# Designing a minibinder against an Anaeromyxobacter monooxygenase

The target is antibiotic biosynthesis monooxygenase from Anaeromyxobacter.

Target sequence: MTLLTTPLENDPALQFRIDAFEVPEDARAEFEAAMTRNLELLTSLPGFRGHLVFRKTGGPSRFGLVTLAIWESRAALDAAGVAVRAHYERIGFDRAAALARWQVRSELGGYEVLRPPE

Starting binder: SSLDDVVNAFAKAIANGDKKKMKELIEYAKKNFKIKSKRAKELIELMDKAVDDDDEDSLIRALAKYVALAND

Co-folded model of the target and the binder:
């Protein structure tokens, strides 16, 4: 379990990476294993603040799985992206090819807390 | 995008420990994105020093900040 250690409402610099996935049943085990390895990598990166994985419990969304990663800043989020790409290159993991083979549909995004005007 | 292509090339150079390629990519970014600010110059210098020092973490942090500045 990835522990959230930052009060979310008090830090306007926080960046939230939210990815939504539709994962076919026959790819679920392989996809979740890859997701778990990626999370382990993220916990070692500077500025990482926490990660949660959500399983859909209801509603019409096609996305059965949502991941949230929290970074101290936009720079930390962007640096994590570079670090992950370098890691995949080192281990010979073609993420795009794997997602295509698994037929995973995804929507990816970076977010900040929407705050009322002060 | 050309910025994303540069980041991908940096990631490969970092993974391979290819300092010559890292230096080439720093120069390419400097010439082709033409960010004329004190901050951009400082980040270029930080990236260059990080390559010389074999400091991957500093290189990645400086690169990410430079990319963010280029997207503004």
């Amino acid at each position: 379990m990835t522990l959230l250690t930052t009060p979310l409402e008090n830090d306007p610099a926080l960046q939230f990476r939210i990815d939504a996935f539709e994962v076919p049943e026959d790819a679920r085990a392989e996809f979740e294993a890859a997701m778990t390895r990626n999370l382990e990598l993220l916990t070692s990166l500077p500025g990482f603040r926490g990660h949660l994985v959500f399983r859909k419990t209801g509603g019409p969304s096609r996305f059965g799985l949502v991941t949230l990663a929290i970074w101290e800043s936009r720079a930390a989020l962007d640096a994590a992206g570079v670090a992950v790409r370098a890691h995949y290159e080192r281990i010979g993991f073609d993420r795009a090819a794997a997602l295509a083979r698994w037929q995973v549909r995804s929507e990816l995004g970076g977010y900040e807390v929407l705050r009322p005007p002060e | 995008s050309s910025l994303d292509d540069v980041v991908n090339a940096f990631a490969k150079a970092i993974a391979n420990g290819d300092k010559k390629k890292m230096k080439e990519l720093i120069e390419y970014a400097k010439k082709n994105f033409k960010i004329k600010s004190k901050r951009a110059k400082e980040l270029i210098e930080l990236m260059d020093k990080a390559v010389d020092d074999d400091d991957e973490d500093s290189l990645i942090r400086a690169l990410a900040k430079y990319v963010a500045l280029a997207n503004d």

All structures and binding effects here are computed estimates that only experiments could confirm.

## The faces of binder helices 1 and 4

Trial 1 makes the binder swaps A11M/I14A/L63A. Originally, A11 rests on target R85 and A86, I14 has a backbone hydrogen bond to target R90, and L63 meets target V82. The combination is predicted to hurt binding badly. No reliable complex emerges, perhaps because methionine crowds the interface while the alanines remove hydrophobic support.

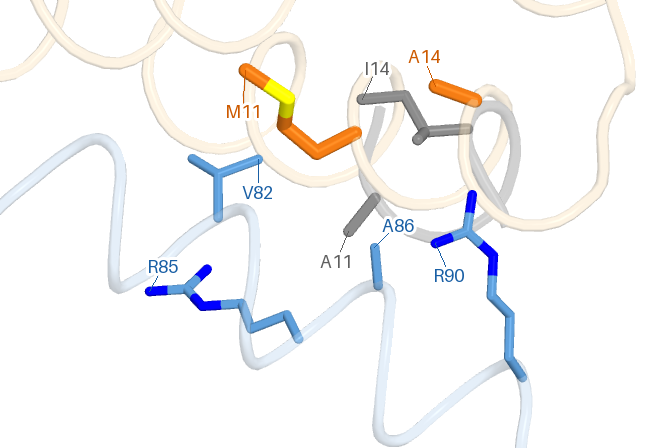
A11M and I14A are overlaid on the earlier pose, with old side chains gray, new ones orange, and target V82, R85, A86 and R90 blue. Throughout, dashed lines are the polar contacts of just the one model drawn; the text counts only contacts that most of the models share.

Trial 2 is A15E/E56F/A68P. A15 sits against target A86, E89 and R90, E56 forms a salt bridge with that arginine, and A68 grazes target D78. Should these be adopted, the target is expected to be held far more weakly. The binder's placement becomes uncertain; charge repulsion, a lost salt bridge and a helix-breaking proline are all plausible causes.

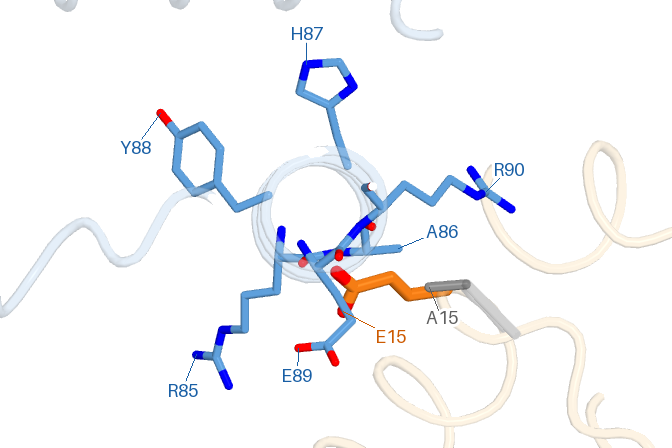
A15E is overlaid on the earlier pose near target A86, E89 and R90.

Trial 3, A11W/A64R, enlarges two alanines, A11 beside target R85 and A86, and A64 against target D78 and A79. Relative to the running best, the pair is predicted to be very detrimental. No convincing pose is found, suggesting that at least one site lacks room.

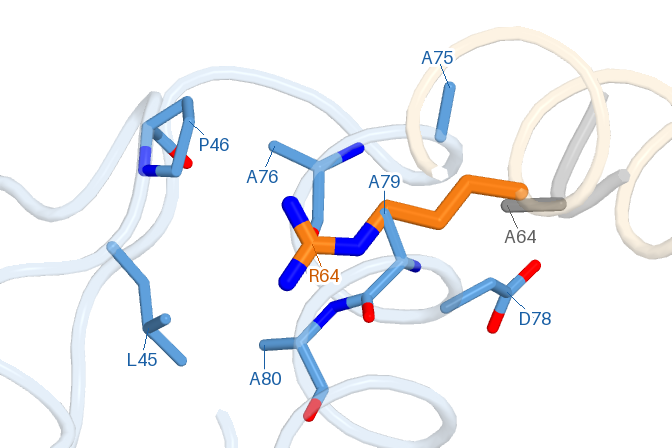
A64R is overlaid on the earlier pose near target A75, D78 and A79.

Trial 4, D4F/I14L, replaces an aspartate salt-bridged to target R85 and the isoleucine with a backbone bond to target R90. The computed binding call is a large loss. The new contacts are unresolved, though phenylalanine cannot supply the old charge pairing.

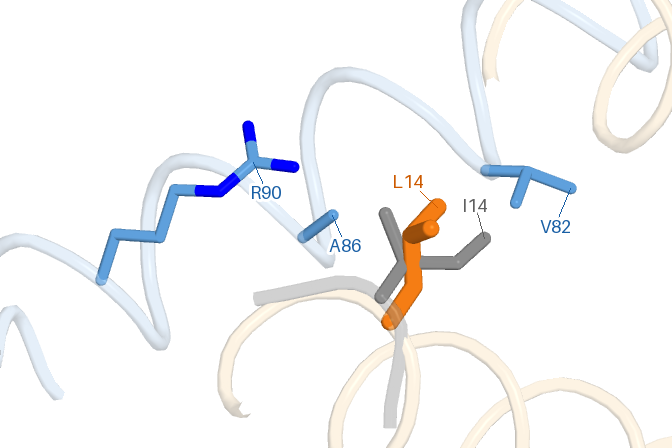
I14L is shown with target V82, A86 and R90.

Trial 5, D55N, neutralizes a loop residue with no consistent target contact. In the model, this greatly hurts binding. No dependable pose results, and the contacts do not explain why.

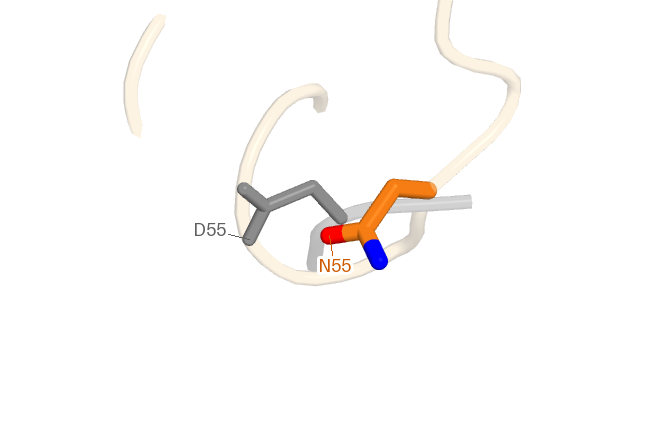
D55N is overlaid on the earlier pose, with no target residue near enough to draw.

## Around target R74 to A79

Trial 6, E56D/A64K/K65Y, alters the salt bridge to target R90, the alanine on target D78 and A79, and the lysine on target A75. Adopting it would give a far weaker predicted hold. The complex is again uncertain, possibly because position 64 is crowded or the shorter acid reaches poorly.

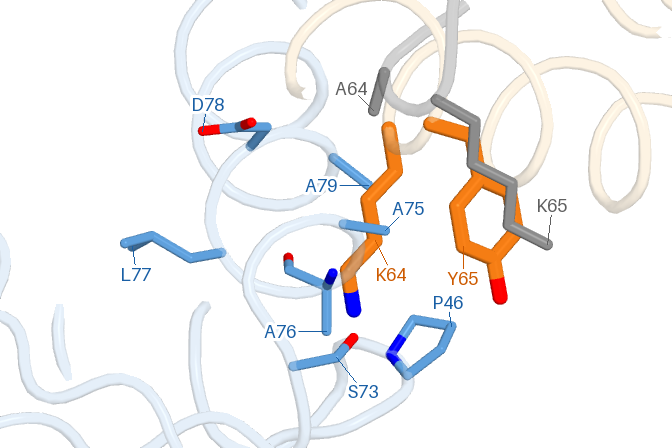
A64K and K65Y are overlaid on the earlier pose near target A75, D78 and A79.

Trial 7, A64G, removes the methyl group lying against target D78 and A79. The swap is predicted to be beneficial and gives a new running best. G64 only brushes target A75, D78 and A79, but binder N8, V67 and A68 gain packing on target R85, D78 and R74, respectively. Although glycine usually costs helix stability, here it may let the surrounding surface settle closer.

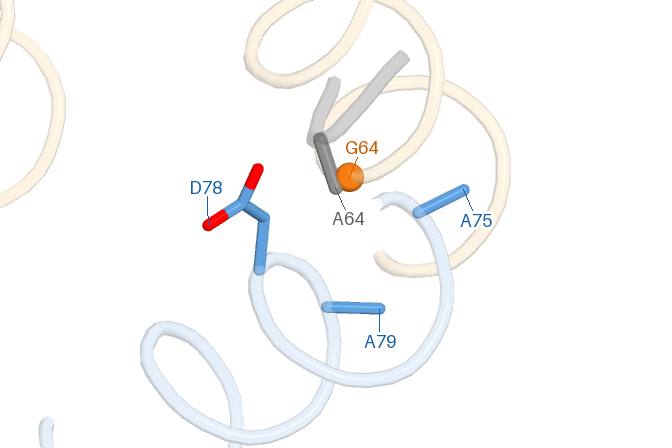
A64G is shown with target A75, D78 and A79.

Trial 8 is D4E/A68T. D4 pairs with target R85, while A68 touches target R74 and A75 and has a backbone hydrogen bond to target D78. The computed call is a gain, and both swaps carry forward.

T68 keeps those contacts and adds hydrogen bonds to target D78 and the target A75 backbone, and binder D72 gains a salt bridge with target R74. Meanwhile, E4 scarcely reaches target R85, and binder N8 loses its packing there. Threonine's hydroxyl looks the likelier benefit, though neither swap is tested alone.

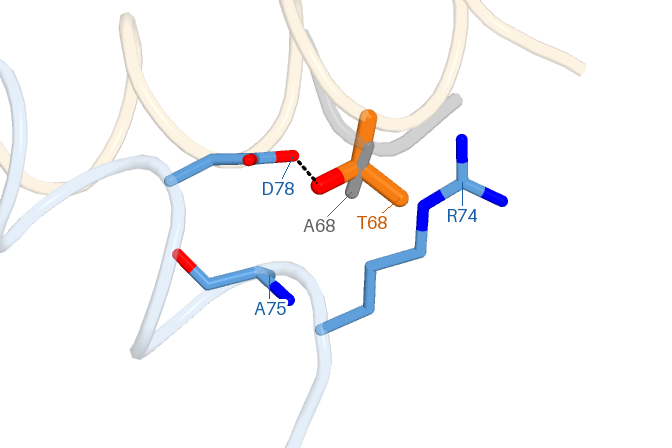
A68T is shown with target R74, A75 and D78.

Trial 9, V7I/G64A/T68A, enlarges a valine on target R85 and restores two alanines facing target R74 to A79. Evaluated together, they sharply hurt predicted binding. I7 still meets target R85 and A64 regains its packing, but A68 has no lasting contact. Binder V67 and D72 also lose their contacts with target D78 and R74. The reversions probably unseat this end of helix 4.

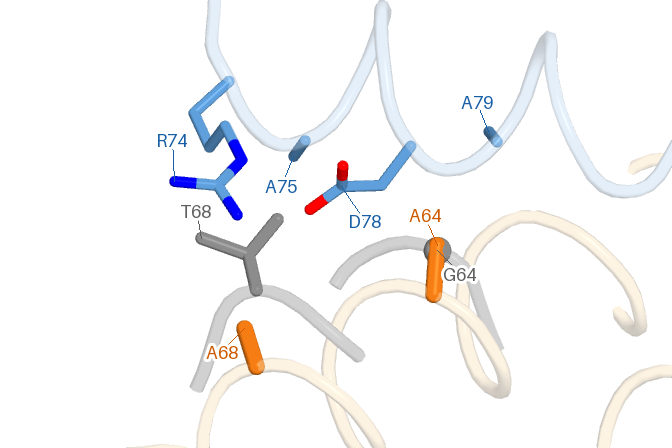
T68A and G64A are shown with target R74, A75, D78 and A79.

## Around target R85 to E89

Trial 10, K12N, shortens a lysine lying against target E89. Should it be adopted, the target is expected to be held more weakly. N12 keeps the packing and even adds a hydrogen bond to that glutamate, which may not repay the loss of lysine's length and complementary charge.

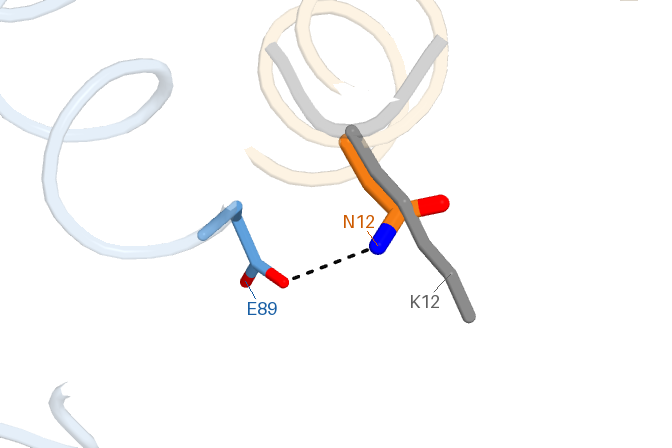
K12N is shown with target E89.

Trial 11, E4R/K12R, changes the glutamate grazing target R85 and the lysine on target E89. Relative to the running best, it is modelled as detrimental. R12 retains the contact and the charge, while R4 finds no steady partner. Repulsion between R4 and target R85 could contribute, as could a poorer fit at position 12.

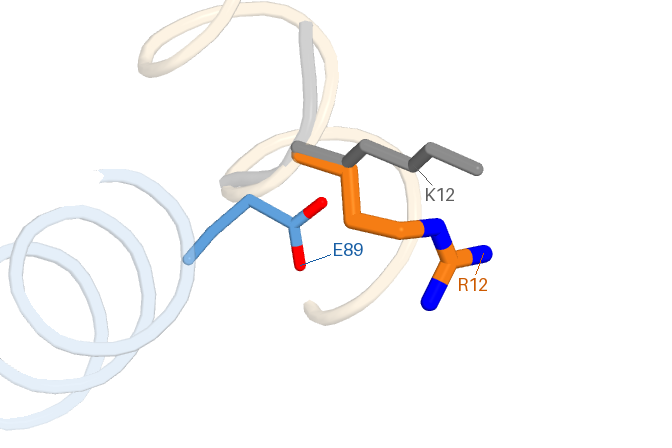
K12R is shown with target E89.

Trial 12, A11D/K65R, replaces the alanine on target R85 and A86 and a lysine skimming target A75. The computed call is a large loss. No credible complex remains, perhaps because aspartate is costly to strip of water in a tight site, even beside an arginine.

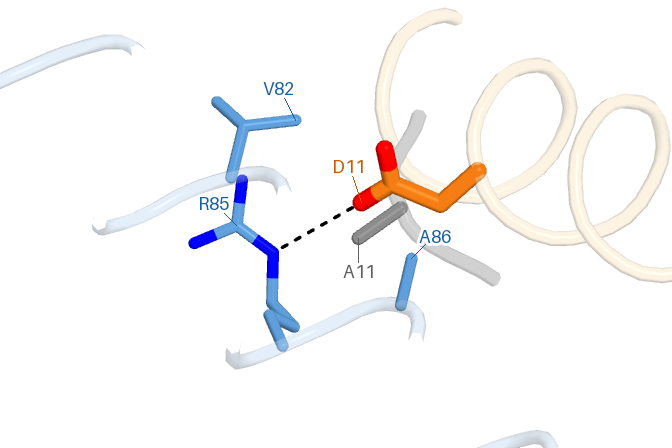
A11D is shown with target V82, R85 and A86.

## Along the target helix, R74 to R90

Trial 13 is A29L/R61A/V67I. A29, in helix 2, has no regular target contact, R61 brushes target A79, and V67 rests on target D78. The set helps predicted binding and joins the running best.

These contacts change little, and binder V7 loses its packing on target R85, so the cause is unclear. Isoleucine might fill its site better, or leucine might support the binder's fold.

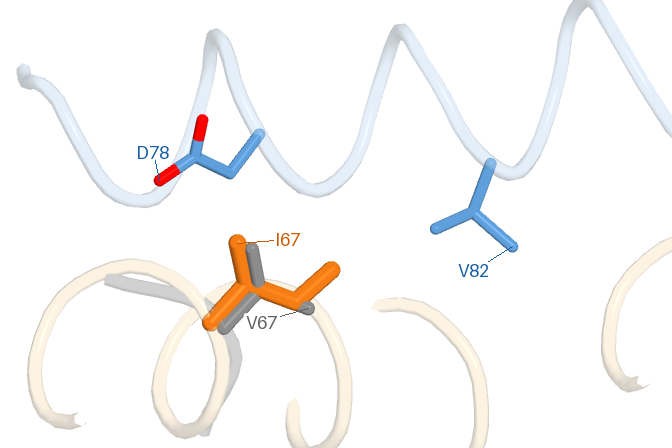
V67I is shown with target D78 and V82.

Trial 14 tests A15E alone, where alanine nestles against target A86, E89 and R90. With this swap, the modelled hold is far weaker. E15 loses target A86, and hydrogen bonds from binder I14 to target R90 and binder T68 to the target R74 backbone disappear, although binder V7 regains target R85. Extra bulk and a like charge beside target E89 probably shift the binder.

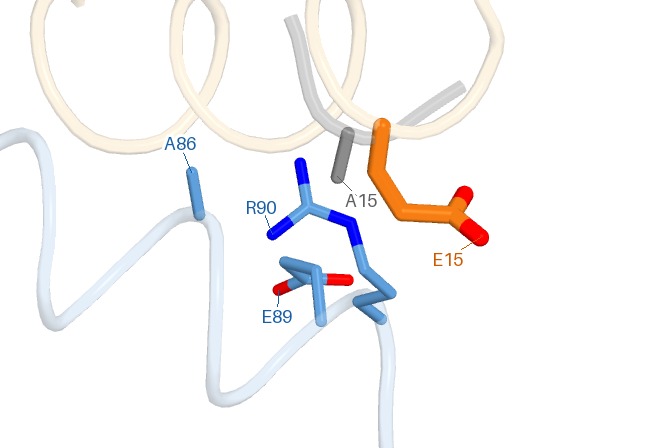
A15E is shown with target A86, E89 and R90.

Trial 15, A61Q/T68Y, replaces an alanine grazing target A79 and the threonine hydrogen-bonded to target R74, A75 and D78. The pair is predicted to be strongly detrimental. Q61 reaches target P46, but Y68 keeps only packing on target R74. Tyrosine's hydroxyl likely sits too far out to reproduce threonine's bonds.

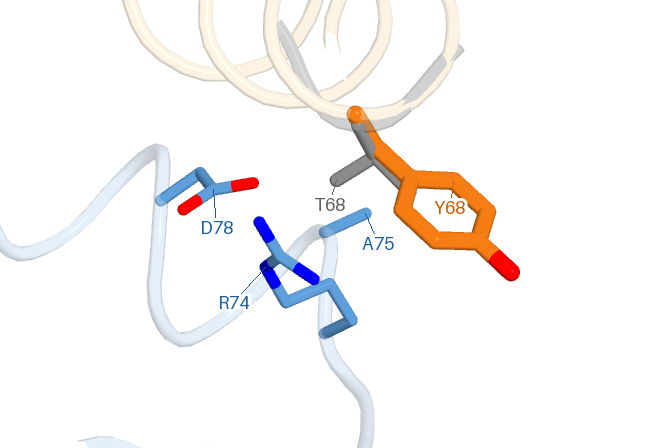
T68Y is shown with target R74, A75 and D78.

Trial 16, A61R, restores arginine where alanine lightly touches target A79. The computed call is essentially no change, so A61 stays. Arginine makes the same marginal contact, suggesting that the gain in trial 13 comes from A29L, V67I or both.

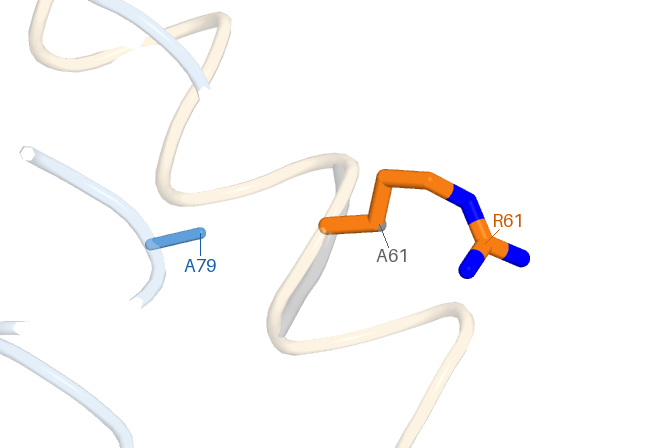
A61R is shown with target A79.

Trial 17, K12H/I67R, changes the residues resting on target E89 and D78, respectively. Together they severely hurt predicted binding. The binder cannot be placed reliably. Histidine gives up most of lysine's charge, and arginine may fit poorly despite the nearby acid.

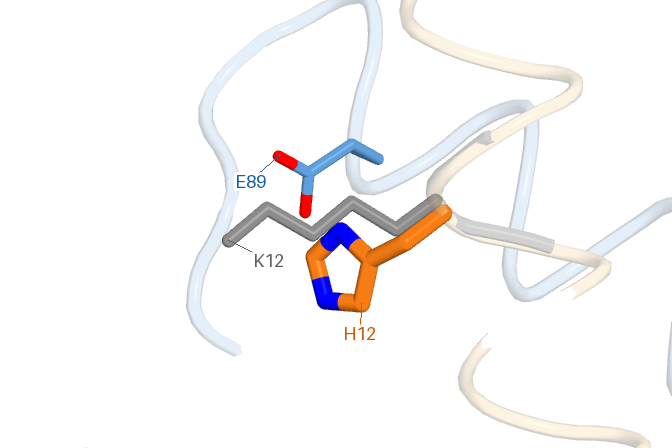
K12H is overlaid on the earlier pose near target E89.

Trial 18 is N8F/A15V/E56K. N8 hydrogen-bonds to target R85, A15 meets target A86, E89 and R90, and E56 pairs with that last arginine. Should these be adopted, the expected hold is far weaker.

The binder takes a different pose, with F8 on target L41, L45, A83 and H87, V15 on target P46 and A76, and K56 grazing target A75. Added bulk and a reversed charge facing target R90 plausibly disfavor the original arrangement.

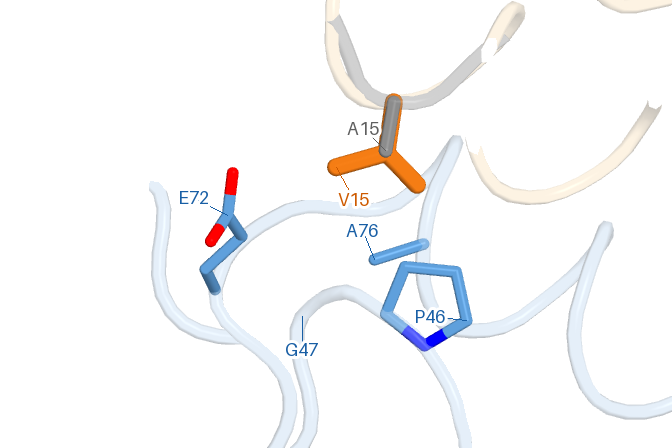
A15V is shown near target P46 and A76, with the old binder overlaid on the new pose.

## The whole interface

The best design carries D4E/A29L/R61A/A64G/V67I/A68T and is predicted to bind far better than the start, with a confidently modelled interface.

Final binder: SSLEDVVNAFAKAIANGDKKKMKELIEYLKKNFKIKSKRAKELIELMDKAVDDDDEDSLIAALGKYITLAND

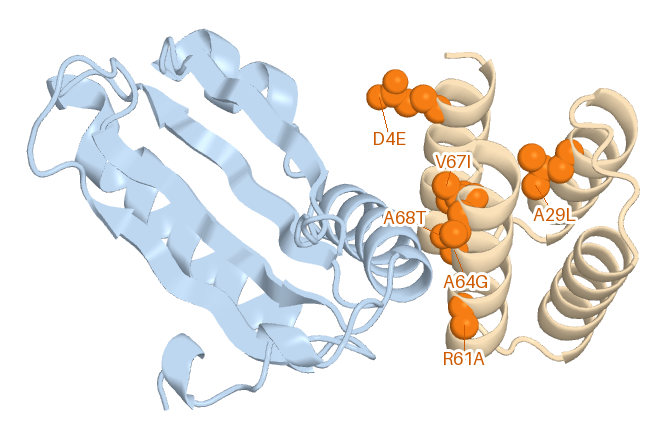
The final complex shows the target in pale blue, the binder in pale orange, and side chains changed from the start as orange spheres.

The predictions favor a close fit of binder helices 1 and 4 along target R74 to R90. On helix 1, they favor small alanines at 11 and 15 around target A86, asparagine at 8 bonding to target R85, and lysine at 12 beside target E89. Binder E56 and the backbone bond from I14 engage target R90.

On helix 4, hydrophobic I60 and L63 cover target V82, though I60 is never varied, and K65 lies on target A75. The favored design has glycine at 64, branched hydrophobic isoleucine at 67 and compact, hydrogen-bonding threonine at 68. Position 61 accepts alanine or arginine.

The predictions argue directly against A15E, K12N and the loop swap D55N. Less certainly, because the evidence comes from combined swaps, they disfavor bulk or charge at binder positions 11 and 64, arginine at 67, and replacing E56 or T68.